# Fitting a minibinder to a tryptophan-centred surface

A tryptophan on a helix rich in glycine and alanine is the landmark of this site on the topology modulation protein from Thalassovita. Beside it lie loops bearing aromatic and charged side chains. The binder is a 72-residue miniprotein that approaches with two helices. All structures here are predictions, and every effect on binding is computed from them rather than measured.

Target sequence: MMRRVYITGASGAGVSTLGKALAATLNVPQADIDDYYWLPTEIPFSTRRRVTDRISLLETALGPKGWVLSGSFESWADPLLGGLDLVVFVTAPTAVRLARLRAREKARFGDRIEPGGDMAGIHAGFMAWASRYDEPGFSGRNRTQHEDWLDANPYPVLRLNGTQPTAEQVKAVIDHPALAKTYA

Starting binder: QDEESREKELRDFAEGFIRFIMMEGDEQGEEATREELKRFLESFLRASNLSPEEKENLRRIFQEVLDELENQ

Structure prediction before any mutation:
Amino acid sequence: MMRRVYITGASGAGVSTLGKALAATLNVPQADIDDYYWLPTEIPFSTRRRVTDRISLLETALGPKGWVLSGSFESWADPLLGGLDLVVFVTAPTAVRLARLRAREKARFGDRIEPGGDMAGIHAGFMAWASRYDEPGFSGRNRTQHEDWLDANPYPVLRLNGTQPTAEQVKAVIDHPALAKTYA
Amino acid sequence: QDEESREKELRDFAEGFIRFIMMEGDEQGEEATREELKRFLESFLRASNLSPEEKENLRRIFQEVLDELENQ
């Protein structure tokens, strides 16, 4: 059976790290939605990729067999979610998420995100946006919207604590009945 | 000079900040209001180590950039 796993959660919850580790363990392709959301411009996060292009590129990266898809996204990605074996929802406290996001952006962009850098404003905007995930009335991507999607989703859901070691999270996914091989 | 360079720095910051949030709002099918954008800025300022003078300068520049973007 070809295995298809969708790992979702707030930015900074650890979904990409889990996705890469899981895909390596399952020996399947992995793609992260956040890698396809923005065009690769000199100033990052300044131009969104067209939805049809996001879908086409993701379909190519994932291929026709089993795969792991990670990231946080809205209904625009629904065409990719056919035939899932498991949805994994990863959570972490907001302070942990923001610290992880800051560290990742610093490692990727260096001083461009610091005061005076050409990405300082973009980075601050992203952090402000990401900080509001747990606010029920926030119009952007928020916990309530994700929970509502999970409740309506027809596939099995595994909920994970993103502060636990990645190896323990991978084991929890692999051992889930929807993915585990069953022998008498 | 230093003052004009500082002013440009703050304008670039405000533009990047505002444009990112507006683009995310547009993806959700909802345009960020002026009041929502100001709330994002105040949340950032509250978590920052900026001096009161620096905060006031950024508020002024933020308002100016927001006005300019709305006239495009």
């Amino acid at each position: 059976m070809m295995r298809r796993v969708y790992i979702t959660g707030a930015s900074g919850a650890g979904v990409s790290t889990l996705g890469k580790a899981l895909a390596a363990t399952l020996n399947v392709p992995q793609a992260d939605i956040d890698d396809y959301y923005w065009l690769p411009t000199e100033i990052p996060f300044s131009t969104r990729r067209r939805v049809t292009d996001r879908i086409s590129l993701l379909e190519t990266a994932l291929g026709p067999k089993g795969w792991v898809l990670s990231g946080s996204f809205e209904s625009w990605a629904d065409p990719l979610l056919g035939g899932l074996d498991l949805v994994v929802f990863v959570t972490a406290p907001t302070a942990v998420r923001l610290a992880r996001l800051r560290a990742r952006e610093k490692a990727r962009f260096g001083d461009r995100i610091e005061p005076g850098g050409d990405m300082a404003g973009i980075h601050a905007g992203f952090m402000a946006w990401a900080s509001r995930y747990d606010e029920p009335g926030f119009s952007g991507r928020n916990r309530t919207q994700h929970e509502d999607w999970l409740d309506a989703n027809p596939y099995p859901v595994l909920r994970l604590n993103g502060t636990q070691p990645t190896a323990e999270q991978v084991k929890a996914v692999i051992d889930h009945p929807a993915l585990a091989k069953t022998y008498a | 000079q230093d003052e004009e360079s500082r002013e440009k720095e703050l304008r670039d910051f405000a533009e990047g900040f505002i444009r990112f949030i507006m683009m995310e709002g547009d993806e959700q099918g909802e345009e960020a209001t002026r009041e929502e954008l100001k709330r994002f800025l105040e949340s950032f300022l509250r978590a920052s180590n900026l001096s009161p003078e620096e905060k006031e300068n950024l508020r002024r520049i933020f308002q100016e950039v927001l006005d300019e973007l709305e006239n495009q």

The landmark is the target's Trp129. Each trial mutates the current lead, initially the starting binder, and is compared with it.

## The first helix along the target's groove

If the binder carries F17Y, it is predicted to bind much less strongly. Binder Phe17 lies against the target's Gly121, Ala124, Gly125 and Ala128, whose small size lets a ring come close to the backbone. The tyrosine variant has no reliable pose, perhaps because this snug, nonpolar spot cannot accommodate a hydroxyl.

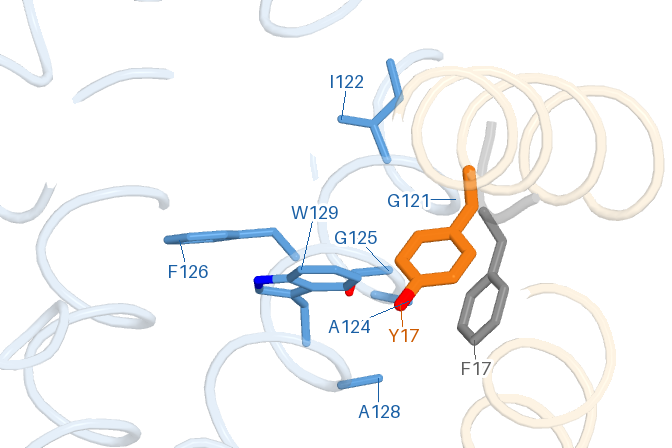
F17Y overlaid on the earlier pose near Gly121, Ala124, Gly125 and Ala128, with the old side chain gray, the new one orange and target residues blue. Only one of the repeated predictions is pictured each time, with dashes for its possible hydrogen bonds; the text follows the consensus of the predictions, so the two can differ.

G16E/E27I: a far worse binder, by prediction. Binder Gly16 grazes target Gly121 and Ile122, while binder Glu27 rests on target Tyr37 and forms salt bridges with Arg48 and Arg54. The variant cannot be placed with confidence. Crowding at 16 and lost charge pairing at 27 are both plausible causes.

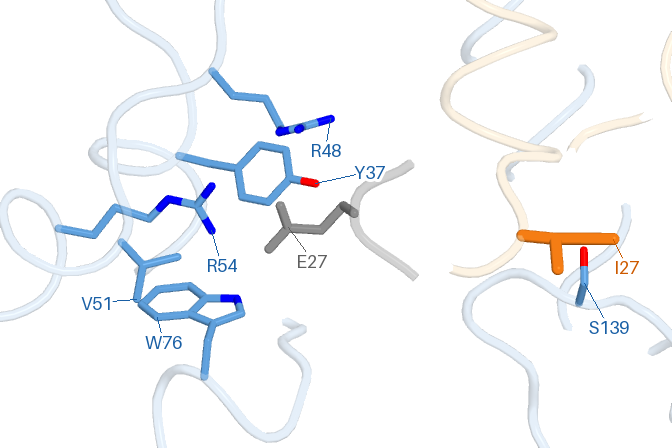
E27I overlaid on the earlier pose, near target Tyr37, Arg48 and Arg54.

The E9D/M23L variant probably binds far worse. Binder Glu9 touches target Gly116, and binder Met23 lies across target Trp38, Ser46, Thr47 and Arg48. Both replacements have less reach, and leucine is also branched. No dependable pose emerges to show which matters.

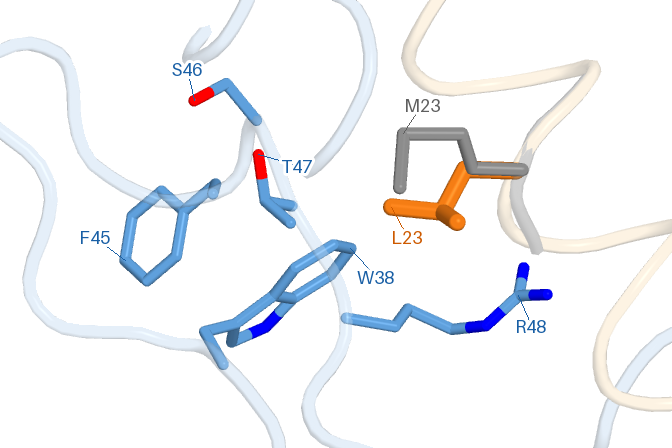
M23L overlaid on the earlier pose, near target Trp38, Ser46, Thr47 and Arg48.

## The second helix and the flanking loops

With F44Y, the binder is expected to bind more strongly. Binder position 44 sits against target Ala124 both before and after, so the contacts do not explain the gain. The ring is preserved, and the added hydroxyl is evidently acceptable here. This variant becomes the current lead.

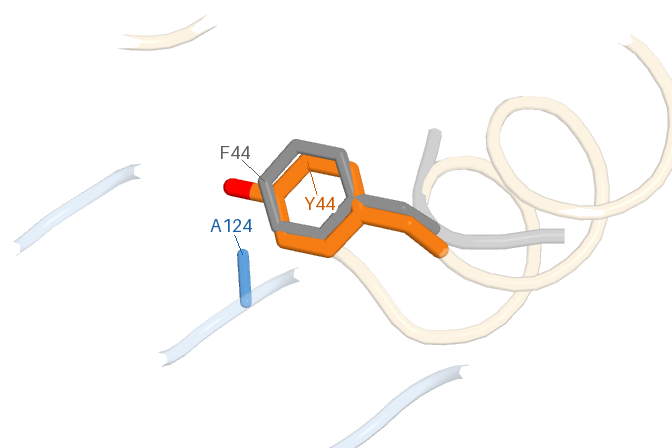
F44Y beside target Ala124.

E30S/E36L: a much poorer predicted binder. Binder Glu30, in a loop, only brushes target Ser139, and binder Glu36 brushes Arg132 and Ser139. Yet the variant has no trustworthy pose. Such light contacts hardly explain this, though removing negative charge near an arginine may contribute.

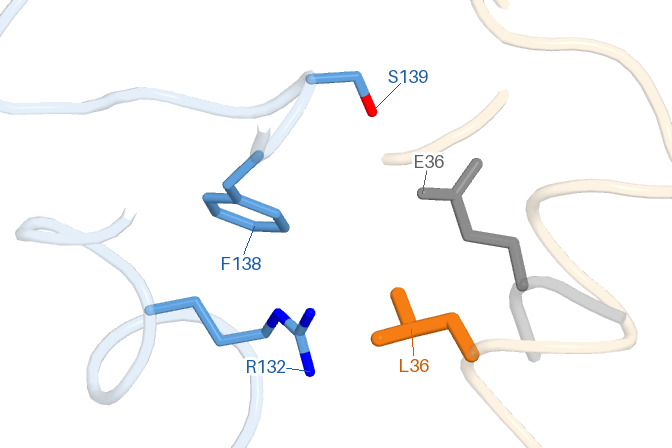
E36L near target Arg132, Phe138 and Ser139.

The F13M/E27Y variant is likely to bind much worse. Binder Phe13 covers target Ala120, Gly121 and Ala124, a flat patch that should suit a ring better than a flexible methionine. Tyrosine at 27 also cannot make glutamate's salt bridges. The pose is uncertain, and either mutation could be responsible.

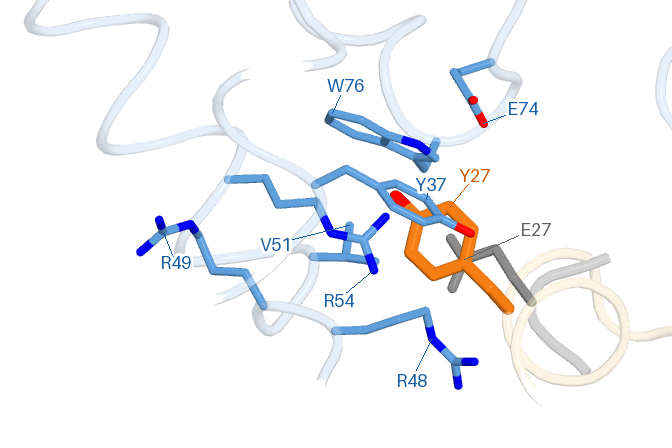
E27Y overlaid on the earlier pose, near target Tyr37, Arg48 and Arg54.

## Around Trp129

If the binder takes F40Q, its predicted binding is far weaker. Binder Phe40 nestles among target Ala128, Trp129, Arg132 and Phe138, which glutamine scarcely reaches. The loss spreads to the first helix: binder Phe20 leaves target Trp38, Ile21 leaves Trp129, and Glu24 loses its hydrogen bond to Tyr37. This single mutation suggests that the ring at 40 steadies both helices on the target.

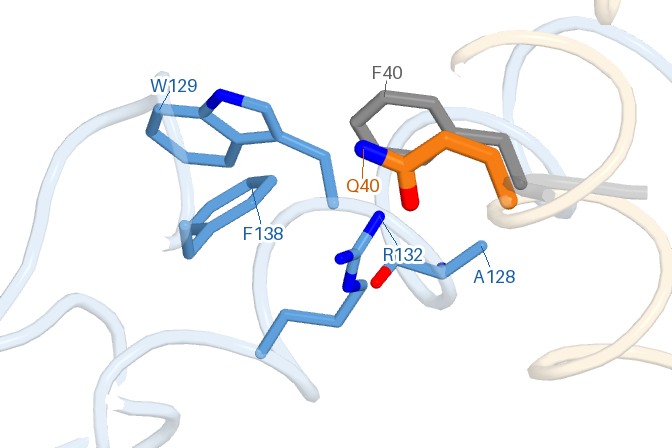
F40Q among target Ala128, Trp129, Arg132 and Phe138.

F17Y/Q28W: a far worse binder in the prediction. The pose shifts, and binder Tyr17 leaves the target's glycines to lie on Ala128 and Trp129 and hydrogen-bond with Arg132. Binder Phe13 slides from target Ala120 and Gly121 toward Ala128. Binder Trp28 touches target Ser139 and Gly140 but lacks glutamine's hydrogen bond to the Arg141 backbone. New contacts evidently need not repay a displaced helix, and F17Y has already fared badly alone.

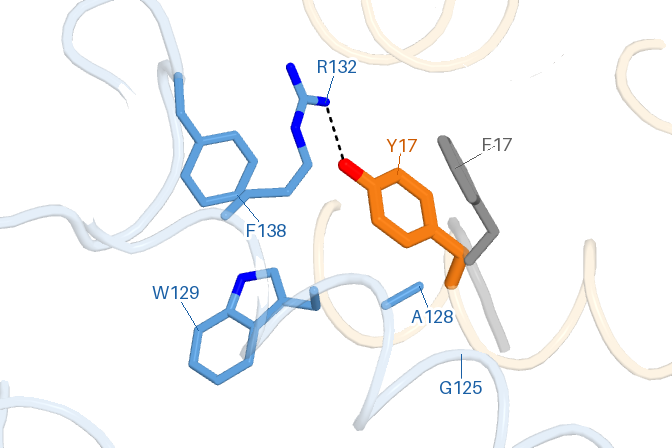
F17Y with the old binder overlaid on the new pose, near target Ala128, Trp129 and Arg132.

The F17H/Q28E variant probably binds much more weakly. Histidine brings a smaller, polar ring to the target's glycine-alanine patch, and glutamate lacks the amide with which binder Gln28 can donate a hydrogen bond to backbone. No convincing pose results. The mutations are not separated here, but the outcome fits a preference for a nonpolar ring at 17.

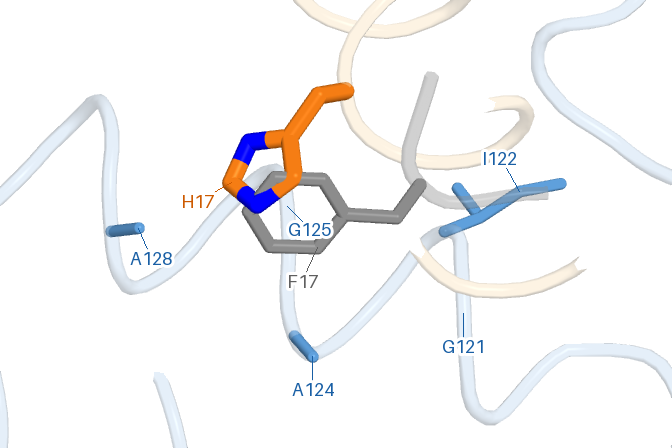
F17H near target Gly121, Ala124, Gly125 and Ala128.

## Tyr37, Trp38 and neighbouring surfaces

Given E27Y/R39Y, the binder is expected to bind far less strongly. Binder Arg39 sits close to target Arg132, so tyrosine would remove a likely repulsion, but Glu27's salt bridges go too. The variant has no settled pose. Uncharged replacements at 27 have so far fared badly, though always alongside another mutation.

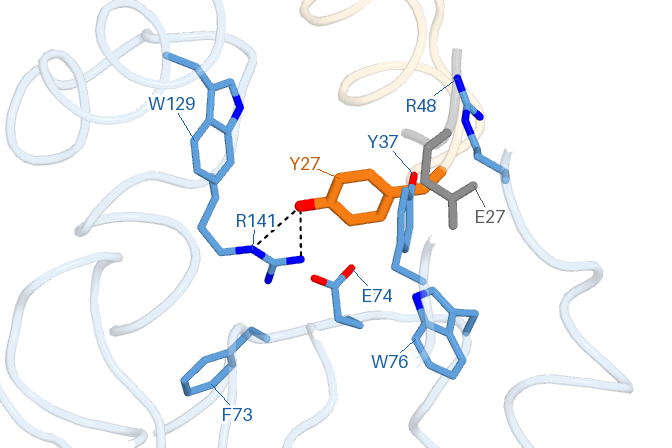
E27Y near target Tyr37, Arg48, Glu74 and Trp76.

E9R/E24M: a better binder, as modelled. Binder position 9 keeps its contact with target Gly116. At 24, glutamate's hydrogen bond to target Tyr37 gives way to methionine packing against Trp38 and Trp129. Binder Gln28 gains contact with target Glu74, while Phe17 loses a backbone hydrogen bond to Gly121 and Ile21 leaves Trp129. A flexible, nonpolar chain between tryptophans is an appealing explanation, although Arg9 may contribute. Both mutations enter the current lead.

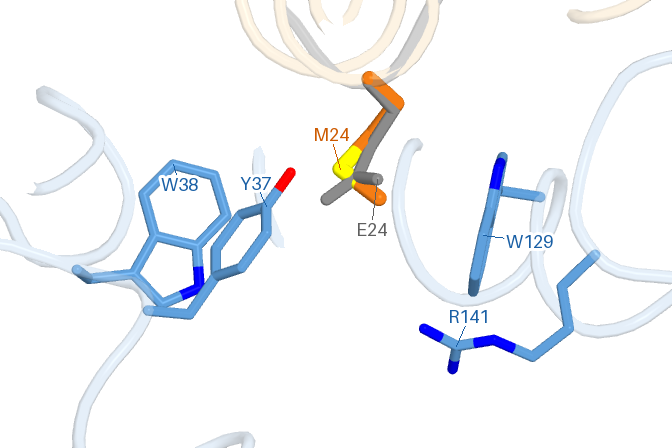
E24M among target Tyr37, Trp38, Trp129 and Arg141.

The E27R/E36Q variant probably binds about equally. In the current lead, binder Glu27 hydrogen-bonds to target Tyr37 and Trp76 and pairs with Arg54. Arginine instead finds target Asp34 and Glu74, though it comes close to the positive Arg141. Binder Gln36 gives up glutamate's hydrogen bond to target Ser139, and Met23 loses its backbone hydrogen bond to Arg48. Gains and losses may cancel, and the current lead stands.

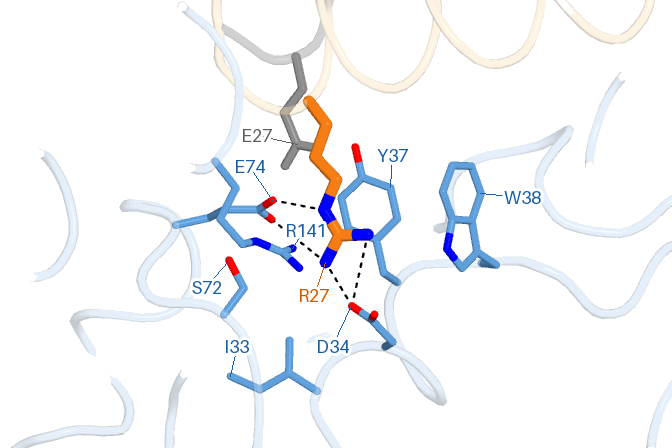
E27R near target Asp34, Tyr37, Glu74 and Arg141.

If the binder carries I21N, it is predicted to bind less strongly. Binder Ile21 rests on target Gly125. Asparagine keeps that contact and adds a hydrogen bond to the glycine's backbone, which presumably does not repay the cost of taking a polar amide out of water.

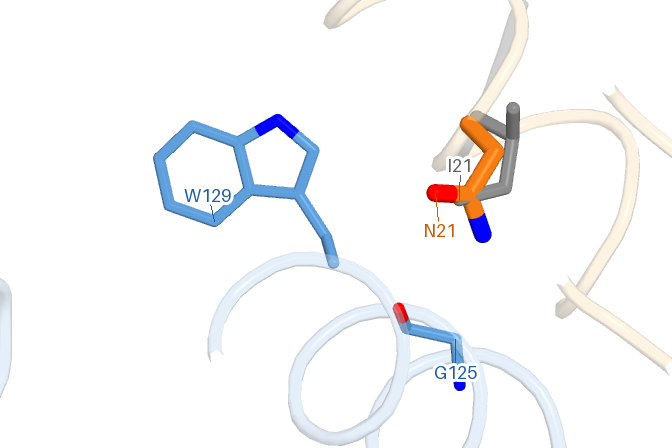
I21N near target Gly125 and Trp129.

## The edges of the site

E27R/A47L: a better predicted binder. Binder Arg27 again pairs with target Asp34 and Glu74, and Met23 again loses its backbone hydrogen bond. Binder Ala47 has no consistent target contact, whereas leucine reaches the nonpolar Leu98 and Met127; binder Ser43 also comes to rest on target Ala128. Since E27R with E36Q makes little difference, Leu47 is the likelier source of the gain, but it is not tested alone. The current lead takes both mutations.

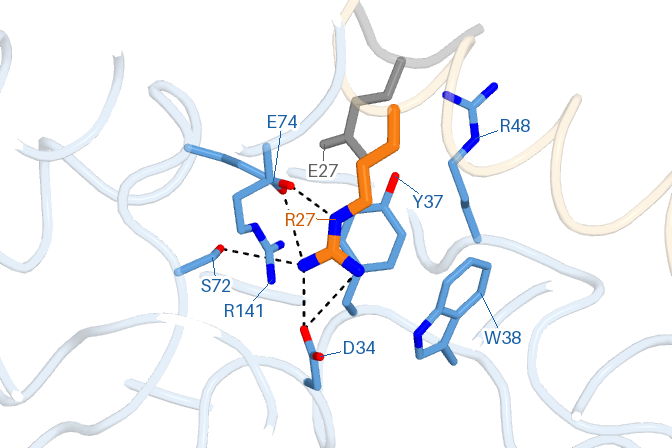
E27R near target Asp34, Tyr37, Glu74 and Arg141.

The D26E variant probably binds about as well. Binder Asp26 only skims target Arg48, and the longer glutamate forms a salt bridge with it. Exposed ion pairs often add little because water competes for both partners, which may apply here. The mutation is not kept.

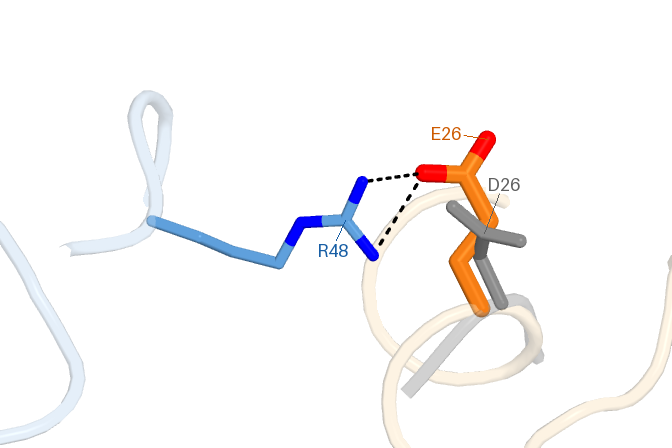
D26E beside target Arg48.

With M23R/Q28E, the binder is expected to bind about as strongly. Binder Met23 lies on target Trp38 and Arg48; arginine instead touches Ser46 and hydrogen-bonds to the Phe45 backbone. Binder Glu28 loses glutamine's hold on target Gly140 and Arg141, and Arg27 packs less against Glu74. Either these contacts matter little or the changes offset each other. The current lead stays.

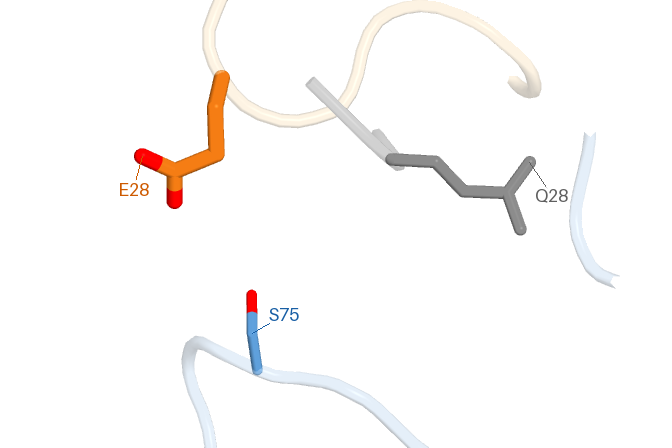
Q28E with the old binder overlaid on the new pose, near target Ser75.

## What this target wants from a binder

The best design carries E9R/E24M/E27R/F44Y/A47L. It is predicted to bind far better than the starting binder, with a confidently modelled interface.

Final binder: QDEESREKRLRDFAEGFIRFIMMMGDRQGEEATREELKRFLESYLRLSNLSPEEKENLRRIFQEVLDELENQ

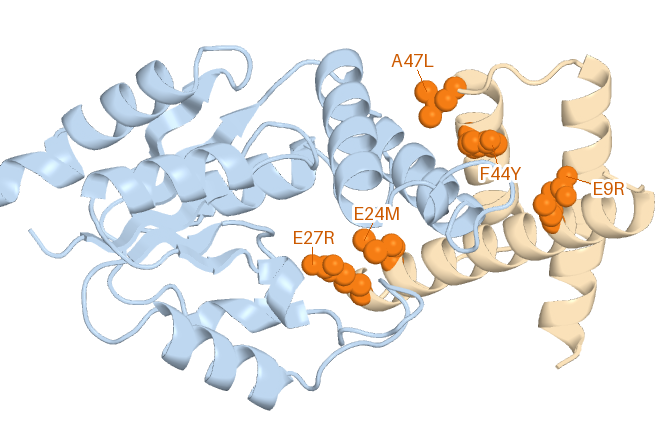
The final complex, with the target pale blue, the binder pale orange and side chains that differ from the start shown as orange spheres.

The predictions favor a nonpolar core along the target helix from Ala120 to Trp129. The clearest evidence supports binder Phe17 and Ile21 over its small residues, and Phe40 beside Trp129 and Phe138. Binder Phe13 and Phe20 extend this packing, although Phe13 is changed only in a pair and Phe20 never.

Around that core, the favored design has tyrosine at 44, methionine at 24 between the target's tryptophans, and leucine at 47 against Leu98 and Met127, the latter two supported only by paired mutations. Position 27 appears to suit a charged side chain of either sign, since the target offers both arginines and acids nearby. Positions 23, 26 and 28 seem to allow some latitude.

The predictions argue against polar replacements at 17, 21 and 40 and, more tentatively, against uncharged residues at 27. An extra hydrogen bond or salt bridge is not in itself a reason to expect tighter binding here, especially when it costs nonpolar packing.